A loop arginine, one of an adjacent pair, is the most distinctive residue of this site: a positive charge among helices rich in acids. It belongs to succinate dehydrogenase assembly factor 2 from Alloalcanivorax, and the binder is an antibody Fv. Structures and outcomes alike are computed, not measured: each reported effect rests on how a structure prediction model scores the interface.

Target: MTPPESLDIAEQKRRFHWQCRRGASEVEVVLNAYLERFFEVDDEQRRARFARLLECEDVDLLEWFTRRSEPEDPELRAFVAELLDRVAQKG

Starting design: VH: EVQLQQSGPELVKPGASVKMSCKASGYTFTPYSIHWNKQSHGKSLEWIGYIMTDLDLTGYNHKFKGKATLTVDKSSSTAYMDVRTLTSEDSAVYYCGRWGPPPEAYWGQGTTLTVSS VL: DVLMTQTPLSLPVSLGDQASISCRSSQTVLYKKGNNFLEWYLQKPGQSPKLLIYKGNNRASGVPDRFSGSGSGTDFTLKISRVEAEDLGVYYCFQSLHKPQTFGGGTKLEIK

Computed backbone of the complex, before any changes:
């Protein structure tokens, strides 16, 4: 369940932490990296796109994160591309 | 002109290890995953696994876990596969590939591995 | 592991004939409505495989329209409406829904 936008960021992060637990470890690493490194500092628009991503199933996420396919929605496609680039940068 | 150029043929003894390479050109190497496949002589293909080139994360076929190790060097746009504890059953042609996003798929030319005593 | 069974193993044809190759999976490769994780490849002699069809029925870049894929779930067919000499080789189906991803045993298309 996606938490209401009215919750403070720390509580949203705790609830999303549960949604980052997935059957595929590659997917989990990417999602956790965003949640830990960027969730609190990103704007509300980006956090909403991440919430959309968490609603997707592991089959889709794995396809997108390995670049076997791309999301059909252009906004989600751009977010996934940005996510992978940001997570890959260590510092 | 996307190209995946694989290293040359290998003749090795049982029990040894081999590391083969797959150098990408004609596209931006990251973040596209590199898949590896094995084709024994006169037989079908077996999927070995992939490596996410941006994150060094891998997914393996359970049959090859512990047998094959996938790595990348981002600075040289090169993926590597190390196959260890070689037996004659490891003799095959090995292919790397960048598969997708659709409608595109690119394969290297293959590396022939011969394990012979 | 998902077993991919292709028939026939060898398919002799004359140029200009229609060819039909079957692929059956031991588990469904359908994900959500209409999304079949099934690909077809052609491996010509001495070459690496080349993608022909993805998601069951979509042609890859540069693939002539005489190639078509059909089917859903566990049963798939690759059809070549008019076989040309450049179509000869071994055809493989491949499923990518279930880990490990698996290939069929191949169908050799050859001239009578």
């Amino acid at each position: 369940m996606t938490p209401p936008e009215s919750l403070d960021i720390a509580e949203q992060k705790r609830r999303f932490h549960w949604q980052c637990r997935r059957g595929a470890s590659e997917v989990e690493v990417v999602l956790n990296a965003y949640l830990e490194r960027f969730f609190e500092v990103d704007d509300e628009q980006r956090r909403a796109r991440f919430a959309r991503l968490l609603e997707c199933e592991d089959v889709d996420l794995l396809e997108w994160f390995t670049r076997r396919s791309e999301p059909e929605d252009p906004e989600l496609r751009a977010f996934v591309a940005e996510l992978l680039d940001r997570v890959a940068q260590k510092g | 002109e996307v190209q995946l150029q694989q290293s040359g043929p290998e003749l090795v003894k049982p029990g040894a290890s081999v590391k083969m390479s797959c150098k990408a050109s004609g596209y931006t190497f990251t973040p596209y995953s590199i898949h590896w496949n094995k084709q024994s002589h006169g037989k079908s293909l077996e999927w070995i696994g992939y490596i996410m080139t941006d994150l060094d994360l891998t997914g393996y076929n359970h049959k090859f876990k512990g047998k094959a190790t996938l790595t990348v060097d981002k600075s040289s746009s090169t993926a590597y596969m190390d196959v260890r504890t070689l037996t004659s059953e490891d003799s095959a042609v090995y292919y790397c590939g960048r598969w997708g996003p659709p409608p595109e798929a690119y394969w290297g030319q293959g590396t022939t591995l011969t394990v012979s005593s | 592991d998902v077993l991919m069974t292709q028939t026939p193993l060898s398919l002799p044809v004359s140029l200009g004939d229609q060819a039909s190759i079957s692929c059956r999976s031991s588990q469904t490769v359908l994900y959500k409505k209409g999304n079949n994780f099934l690909e077809w490849y052609l491996q010509k002699p001495g070459q690496s495989p080349k993608l022909l069809i993805y998601k069951g029925n979509n042609r890859a870049s540069g693939v002539p329209d005489r190639f078509s894929g059909s089917g859903s779930g566990t049963d798939f067919t690759l059809k070549i409406s008019r076989v040309e000499a450049e179509d000869l080789g071994v055809y493989y189906c491949f499923q990518s829904l279930h880990k490990p991803q698996t290939f069929g045993g191949g169908t050799k298309l050859e001239i009578k």

Numbers run sequentially along each chain. The arginines are the target's R67 and R68. Heavy-chain P31, Y32 and P101 rest against R67, while light-chain E39 forms a salt bridge with R68. The target's acids E26, E57, D60 and E63 face heavy-chain Y50 and light-chain Y31, K32 and K55. The starting design is the first baseline.

Trial 1: heavy-chain S33E/L55W/P102L

Q: Where does the S33E/L55W/P102L variant land relative to the baseline, with one substitution in each heavy-chain CDR?

A: Far below it, by prediction; the baseline stays. In the baseline, S33 hydrogen-bonds to the backbone of T66, L55 lies against V87 and A88, and P102 touches S69. The model cannot place the new side chains with confidence. All three are larger than the ones they replace, so crowding is a possible reason, though no single substitution can be blamed.

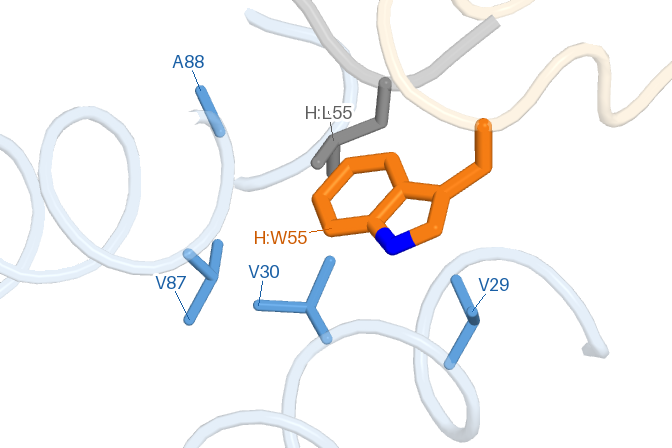
Close-up of heavy-chain L55W near the target's V29, V30, V87 and A88, with the old side chain gray, the new one orange and the target's residues blue. Dashes in these pictures mark polar contacts in a single prediction; some don't hold up in repeat predictions, and the text doesn't count them.

Trial 2: heavy-chain Y32R with light-chain F37I/L97M

Q: What's the verdict on heavy-chain Y32R (CDR-H1) combined with light-chain F37I (CDR-L1) and L97M (CDR-L3)?

A: Strongly unfavourable, with much weaker predicted binding; the baseline stays. Y32 sits against R67, F37 covers V59 and E63, and L97 meets V59. The variant's pose is too uncertain to show what replaces these contacts. Y32R sets a positive charge beside R67, and that repulsion may contribute, but the trial doesn't separate it from the two light-chain changes.

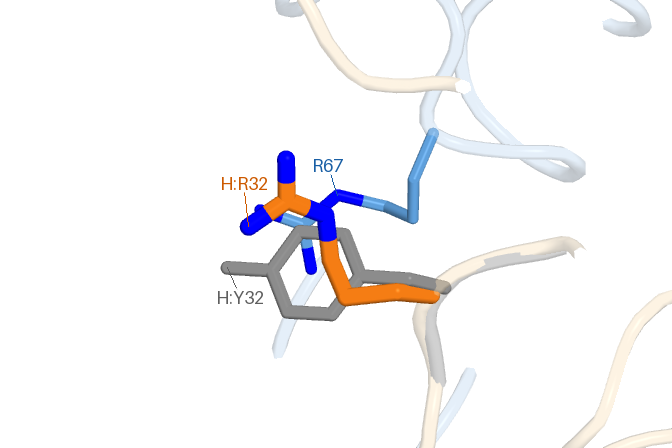
Close-up of heavy-chain Y32R near the target's R67, with the variant laid onto the earlier design's pose.

Trial 3: heavy-chain L55I/L57F/P101W

Q: Could L55I and L57F in CDR-H2, together with P101W in CDR-H3, boost the binder's affinity for the target?

A: No, the combination is predicted to weaken binding, and the baseline stays. I55 now touches V29 and V87, F57 trades V29 for S25 while keeping E26, and W101 gains hydrogen bonds to R67 and E70. Light-chain K99 also gains a salt bridge with E26. However, S33 loses both its hydrogen bonds with T66, which may outweigh the gains. Which substitution causes that loss is unresolved.

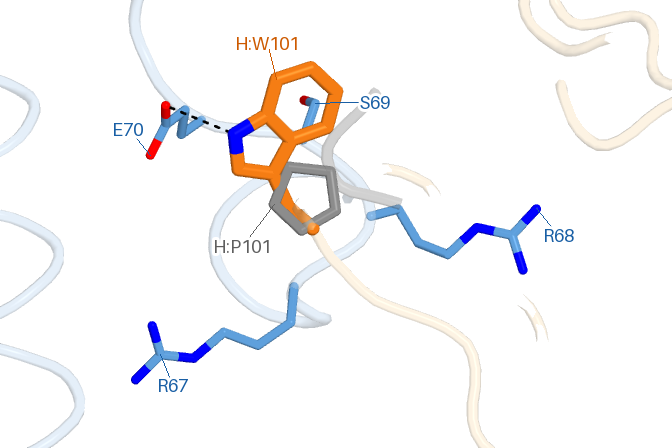
Close-up of heavy-chain P101W near the target's R67, R68, S69 and E70.

Trial 4: heavy-chain G100N with light-chain Y31M/K32R

Q: Where does the variant carrying G100N in CDR-H3 and Y31M/K32R in CDR-L1 land relative to the baseline?

A: Far below it, the model predicts; the baseline stays. G100 only grazes the arginine pair. Y31 does more, hydrogen-bonding to E57 and D60 and covering V59, while K32 forms a salt bridge with D60. No reliable new contacts can be read. K32R keeps the positive charge, whereas Y31M removes a hydroxyl that can hydrogen-bond to acids, a plausible but unisolated cause.

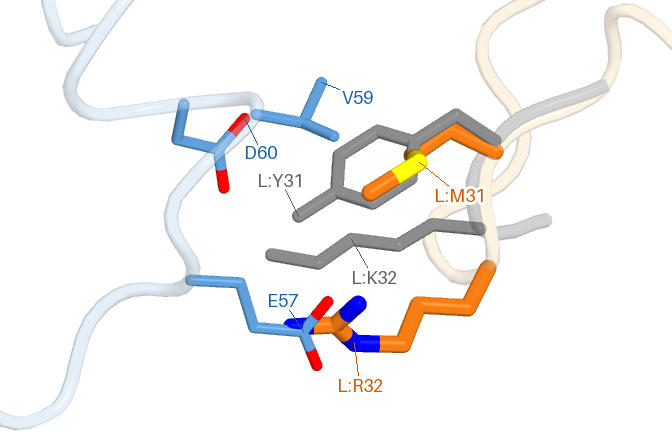
Close-up of light-chain Y31M and K32R near the target's E57, V59 and D60, with the variant laid onto the earlier design's pose.

Trial 5: heavy-chain G100Y with light-chain K55D/K99R

Q: What's the verdict on G100Y in CDR-H3, K55D in CDR-L2 and K99R in CDR-L3?

A: Strongly unfavourable: predicted binding is much weaker, and the baseline stays. K55 holds a salt bridge with E63; K99 lies at the edge of E26, and G100 at the edge of R67 and R68. The new arrangement is not modelled confidently. K55D turns an attraction to E63 into a likely repulsion, although the other two substitutions may also matter.

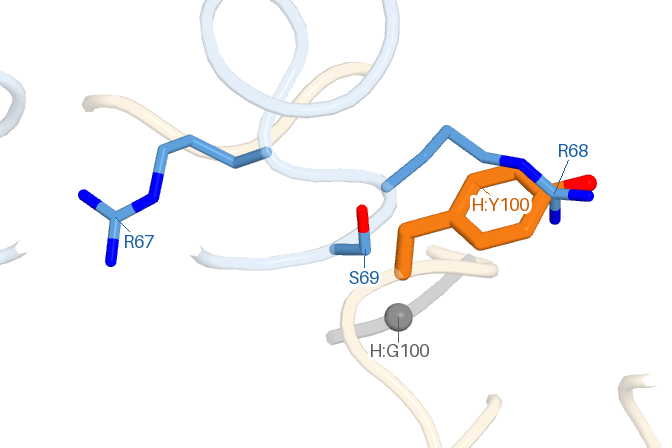
Close-up of heavy-chain G100Y near the target's R67, R68 and S69, with the variant laid onto the earlier design's pose.

Trial 6: heavy-chain P31D/S33T/L55I

Q: Could P31D and S33T in CDR-H1, with L55I in CDR-H2, boost affinity?

A: Yes, binding is predicted to improve, and all three substitutions enter the baseline. The backbone of D31 hydrogen-bonds to R67, T33 keeps the side-chain hydrogen bond to T66's backbone, and I55 stays on V87 and A88. Salt bridges appear from heavy-chain D54 to R67 and light-chain K99 to E26, while Y32 and P102 lose contacts. Added negative charge near R67 may help, but the credit remains shared.

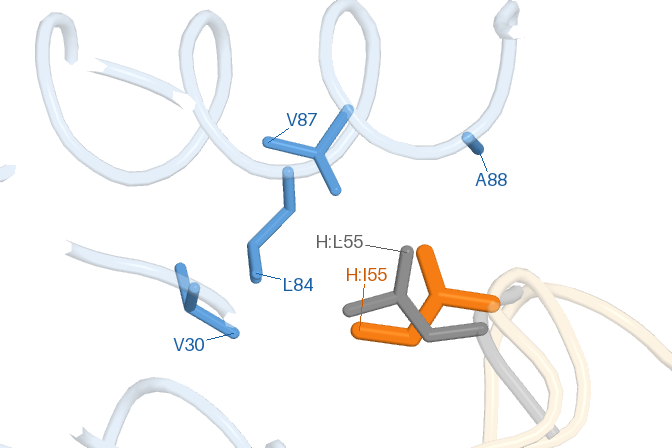
Close-up of heavy-chain L55I near the target's V30, L84, V87 and A88.

Trial 7: heavy-chain D54K

Q: Where does the D54K variant, a charge reversal in CDR-H2, land relative to the baseline?

A: Above it, by prediction, so K54 is carried forward. D54's salt bridge with R67 disappears; K54 instead forms one with D85 and lies along L84 and A88. T33 also settles against T66. As the only substitution, D54K earns the credit here. The likely reason is charge: lysine attracts D85, where aspartate would repel it.

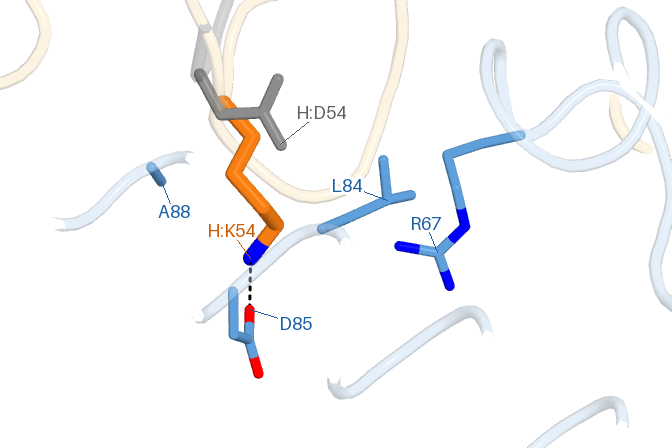
Close-up of heavy-chain D54K near the target's R67, L84, D85 and A88.

Trial 8: heavy-chain L57F with light-chain Y31H/Q101Y

Q: What's the verdict on L57F in CDR-H2 with Y31H in CDR-L1 and Q101Y in CDR-L3?

A: Unfavourable, with weaker predicted binding; the baseline stays. F57 keeps E26 and V29 and adds S25. H31 still touches E57 and V59 but loses its hydrogen bonds and its hold on D60, and neighbouring K32 loses its salt bridge there. Y101 makes only marginal contact with L62. The weakened grip on D60 may explain the result, though the trial doesn't isolate Y31H.

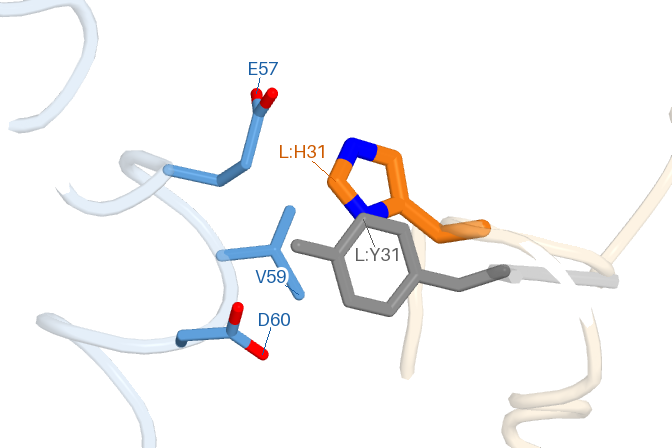
Close-up of light-chain Y31H near the target's E57, V59 and D60.

Trial 9: heavy-chain Y32K/Y50F/G59Q

Q: Could Y32K in CDR-H1, with Y50F and G59Q in CDR-H2, boost affinity?

A: No, binding is predicted to weaken greatly, and the baseline stays. K32 skims R67 much as Y32 does. F50 keeps T66 but loses contact with E26, including the hydrogen bond, since phenylalanine lacks tyrosine's hydroxyl. Q59 gains a hydrogen bond to E26, yet light-chain K99 loses its salt bridge there. Q59 may not make up for those losses; the separate effects are unknown.

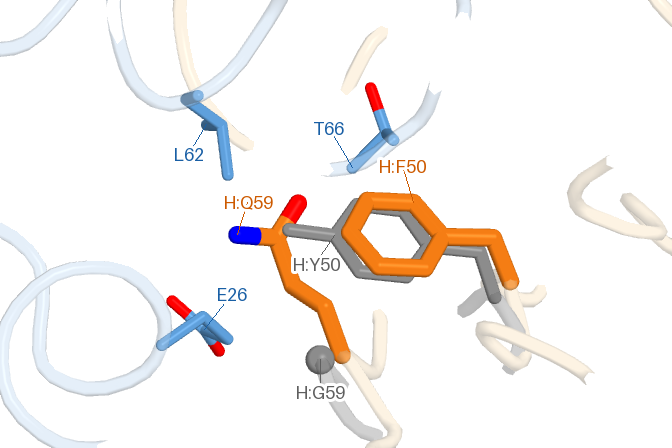
Close-up of heavy-chain Y50F and G59Q near the target's E26, L62 and T66.

Trial 10: heavy-chain L57F/W99A with light-chain Y31H

Q: Where does the variant land when L57F and Y31H return, now beside W99A in CDR-H3?

A: Far below the baseline, by prediction, so nothing carries forward. L57 rests on E26 and V29, W99 lightly meets R68, and Y31 engages E57, V59 and D60. The replacements have no dependable placement. W99A removes a large aromatic surface, which may hurt, but the effect cannot be separated from that of Y31H.

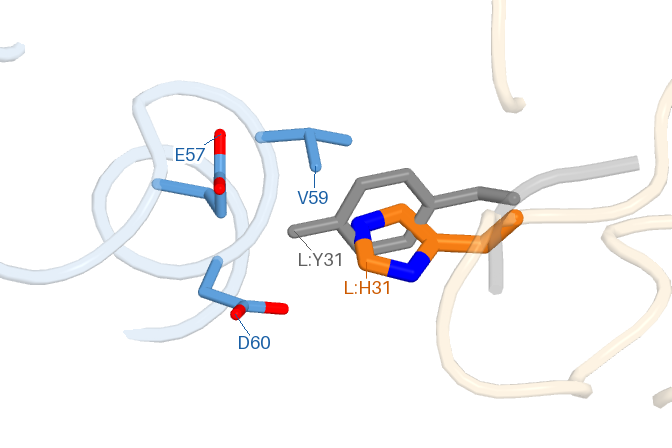
Close-up of light-chain Y31H near the target's E57, V59 and D60.

Trial 11: heavy-chain K54D/T58A/P103G

Q: What's the verdict on K54D and T58A in CDR-H2 with P103G in CDR-H3?

A: Strongly unfavourable, with much weaker predicted binding; the baseline stays. K54 pairs with D85 and covers L84 and A88, T58 only skirts E26, and P103 has no lasting target contact. The variant's own contacts are unclear. K54D restores a negative charge near D85, a likely penalty in line with trial 7, but the other substitutions may add to it.

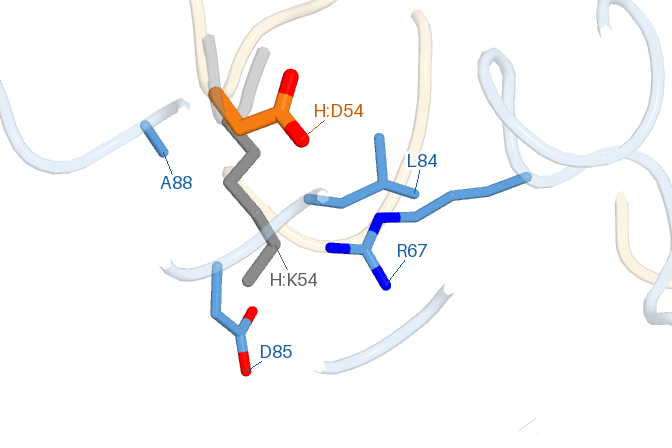
Close-up of heavy-chain K54D near the target's R67, L84, D85 and A88.

Trial 12: heavy-chain L57F/A105D with light-chain S96L

Q: Could L57F in CDR-H2, A105D in CDR-H3 and S96L in CDR-L3 boost affinity together?

A: Yes, the model predicts better binding, and all three join the baseline. F57 retains E26 and V29 and reaches S25. L96 now lies against R68, as do heavy-chain P101 and P102. Position 105 has no steady target contact before or after. Larger side chains at 57 and 96 may supply the gain, but the trial doesn't divide the credit.

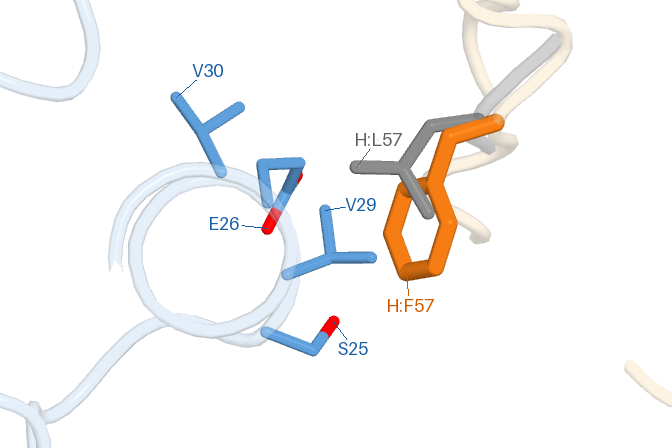
Close-up of heavy-chain L57F near the target's S25, E26, V29 and V30.

Trial 13: heavy-chain G100Q

Q: Where does the G100Q variant, a lone change in CDR-H3, land relative to the baseline?

A: Below it, by prediction; G100 stays. Q100 makes only slight contact with R67 and R68. P101 gains S69 and E70, and light-chain Y41 gains a hydrogen bond to R68, while P102 loses R68. These contacts don't clearly explain the loss.

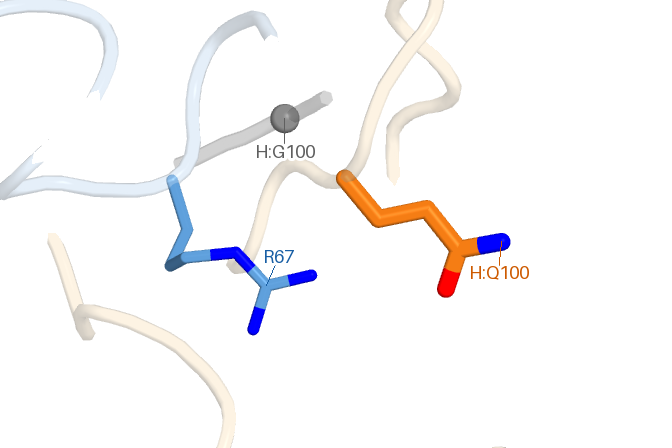
Close-up of heavy-chain G100Q near the target's R67, with the old binder laid onto the new pose.

Trial 14: light-chain Y31V/E39Y/K99Y

Q: What's the verdict on Y31V and E39Y in CDR-L1 with K99Y in CDR-L3?

A: Strongly unfavourable: predicted binding is much weaker, and the baseline stays. Y31 hydrogen-bonds to D60, E39 pairs with R68, and K99 pairs with E26. No new contacts can be assigned with confidence. Removing two charges that complement the target is a probable cause, with Y31V's share unknown.

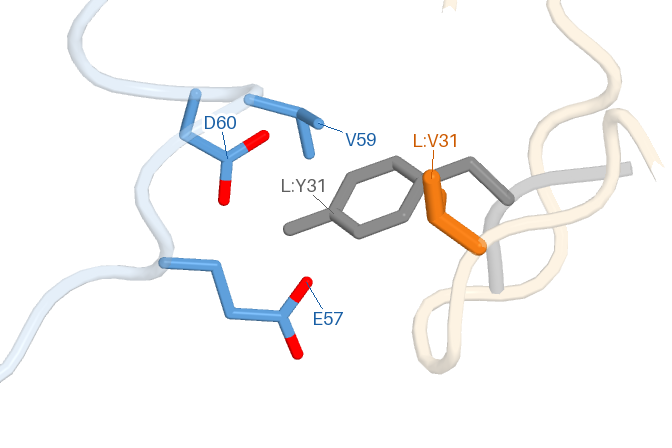
Close-up of light-chain Y31V near the target's E57, V59 and D60.

Trial 15: heavy-chain F57P

Q: Could F57P, alone in CDR-H2, boost affinity?

A: No, it is predicted to weaken binding, and F57 stays. P57 keeps E26 and V29 but loses S25, while W99 gains T66. Proline's smaller, non-aromatic side chain probably covers this patch less well.

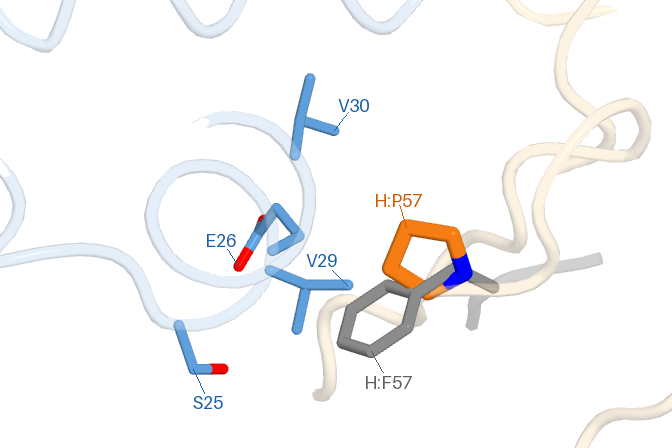
Close-up of heavy-chain F57P near the target's S25, E26, V29 and V30.

What the target wants

The best design is the baseline set in trial 12, predicted to bind far better than the start. It carries heavy-chain P31D/S33T/D54K/L55I/L57F/A105D and light-chain S96L.

Final design: VH: EVQLQQSGPELVKPGASVKMSCKASGYTFTDYTIHWNKQSHGKSLEWIGYIMTKIDFTGYNHKFKGKATLTVDKSSSTAYMDVRTLTSEDSAVYYCGRWGPPPEDYWGQGTTLTVSS VL: DVLMTQTPLSLPVSLGDQASISCRSSQTVLYKKGNNFLEWYLQKPGQSPKLLIYKGNNRASGVPDRFSGSGSGTDFTLKISRVEAEDLGVYYCFQLLHKPQTFGGGTKLEIK

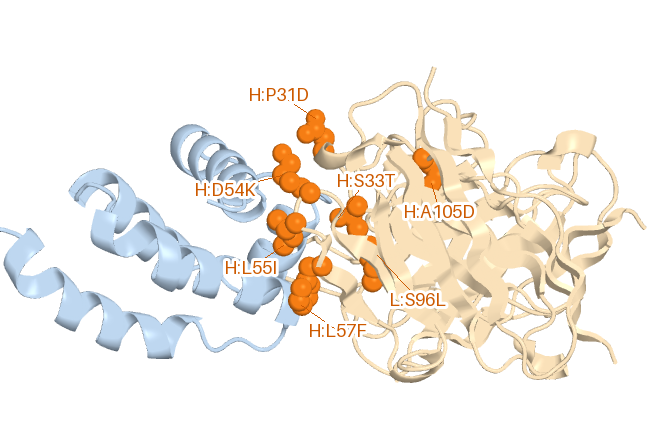
The whole final complex, with the target pale blue, the binder pale orange and the side chains that differ from the start shown as orange spheres.

The predictions favor matching charge to each part of the site. On the heavy chain, lysine at 54 suits D85, the clearest lesson because D54K is tested alone. On the light chain, K32, K55 and K99 face D60, E63 and E26, while E39 faces R68. Exchanges at these light-chain positions appear only in losing combinations, so keeping them is prudent rather than proven.

Light-chain Y31 looks worth keeping for its contacts with V59 and D60: methionine, histidine and valine all accompany losses, never alone. Heavy-chain Y50 similarly offers a hydrogen bond to E26. At heavy-chain 33, a small hydroxyl side chain, serine or threonine, can reach T66's backbone; glutamate appears only in a loss.

For the apolar surface, isoleucine at heavy-chain 55 suits V87 and A88 in the best design, though L55I also appears in a loss. Phenylalanine at 57 is favored over proline directly, but over leucine only within a combination. Light-chain L96 has similarly shared credit. Best avoided are glutamine at heavy-chain G100 and, more tentatively, positive charge at Y32 near R67.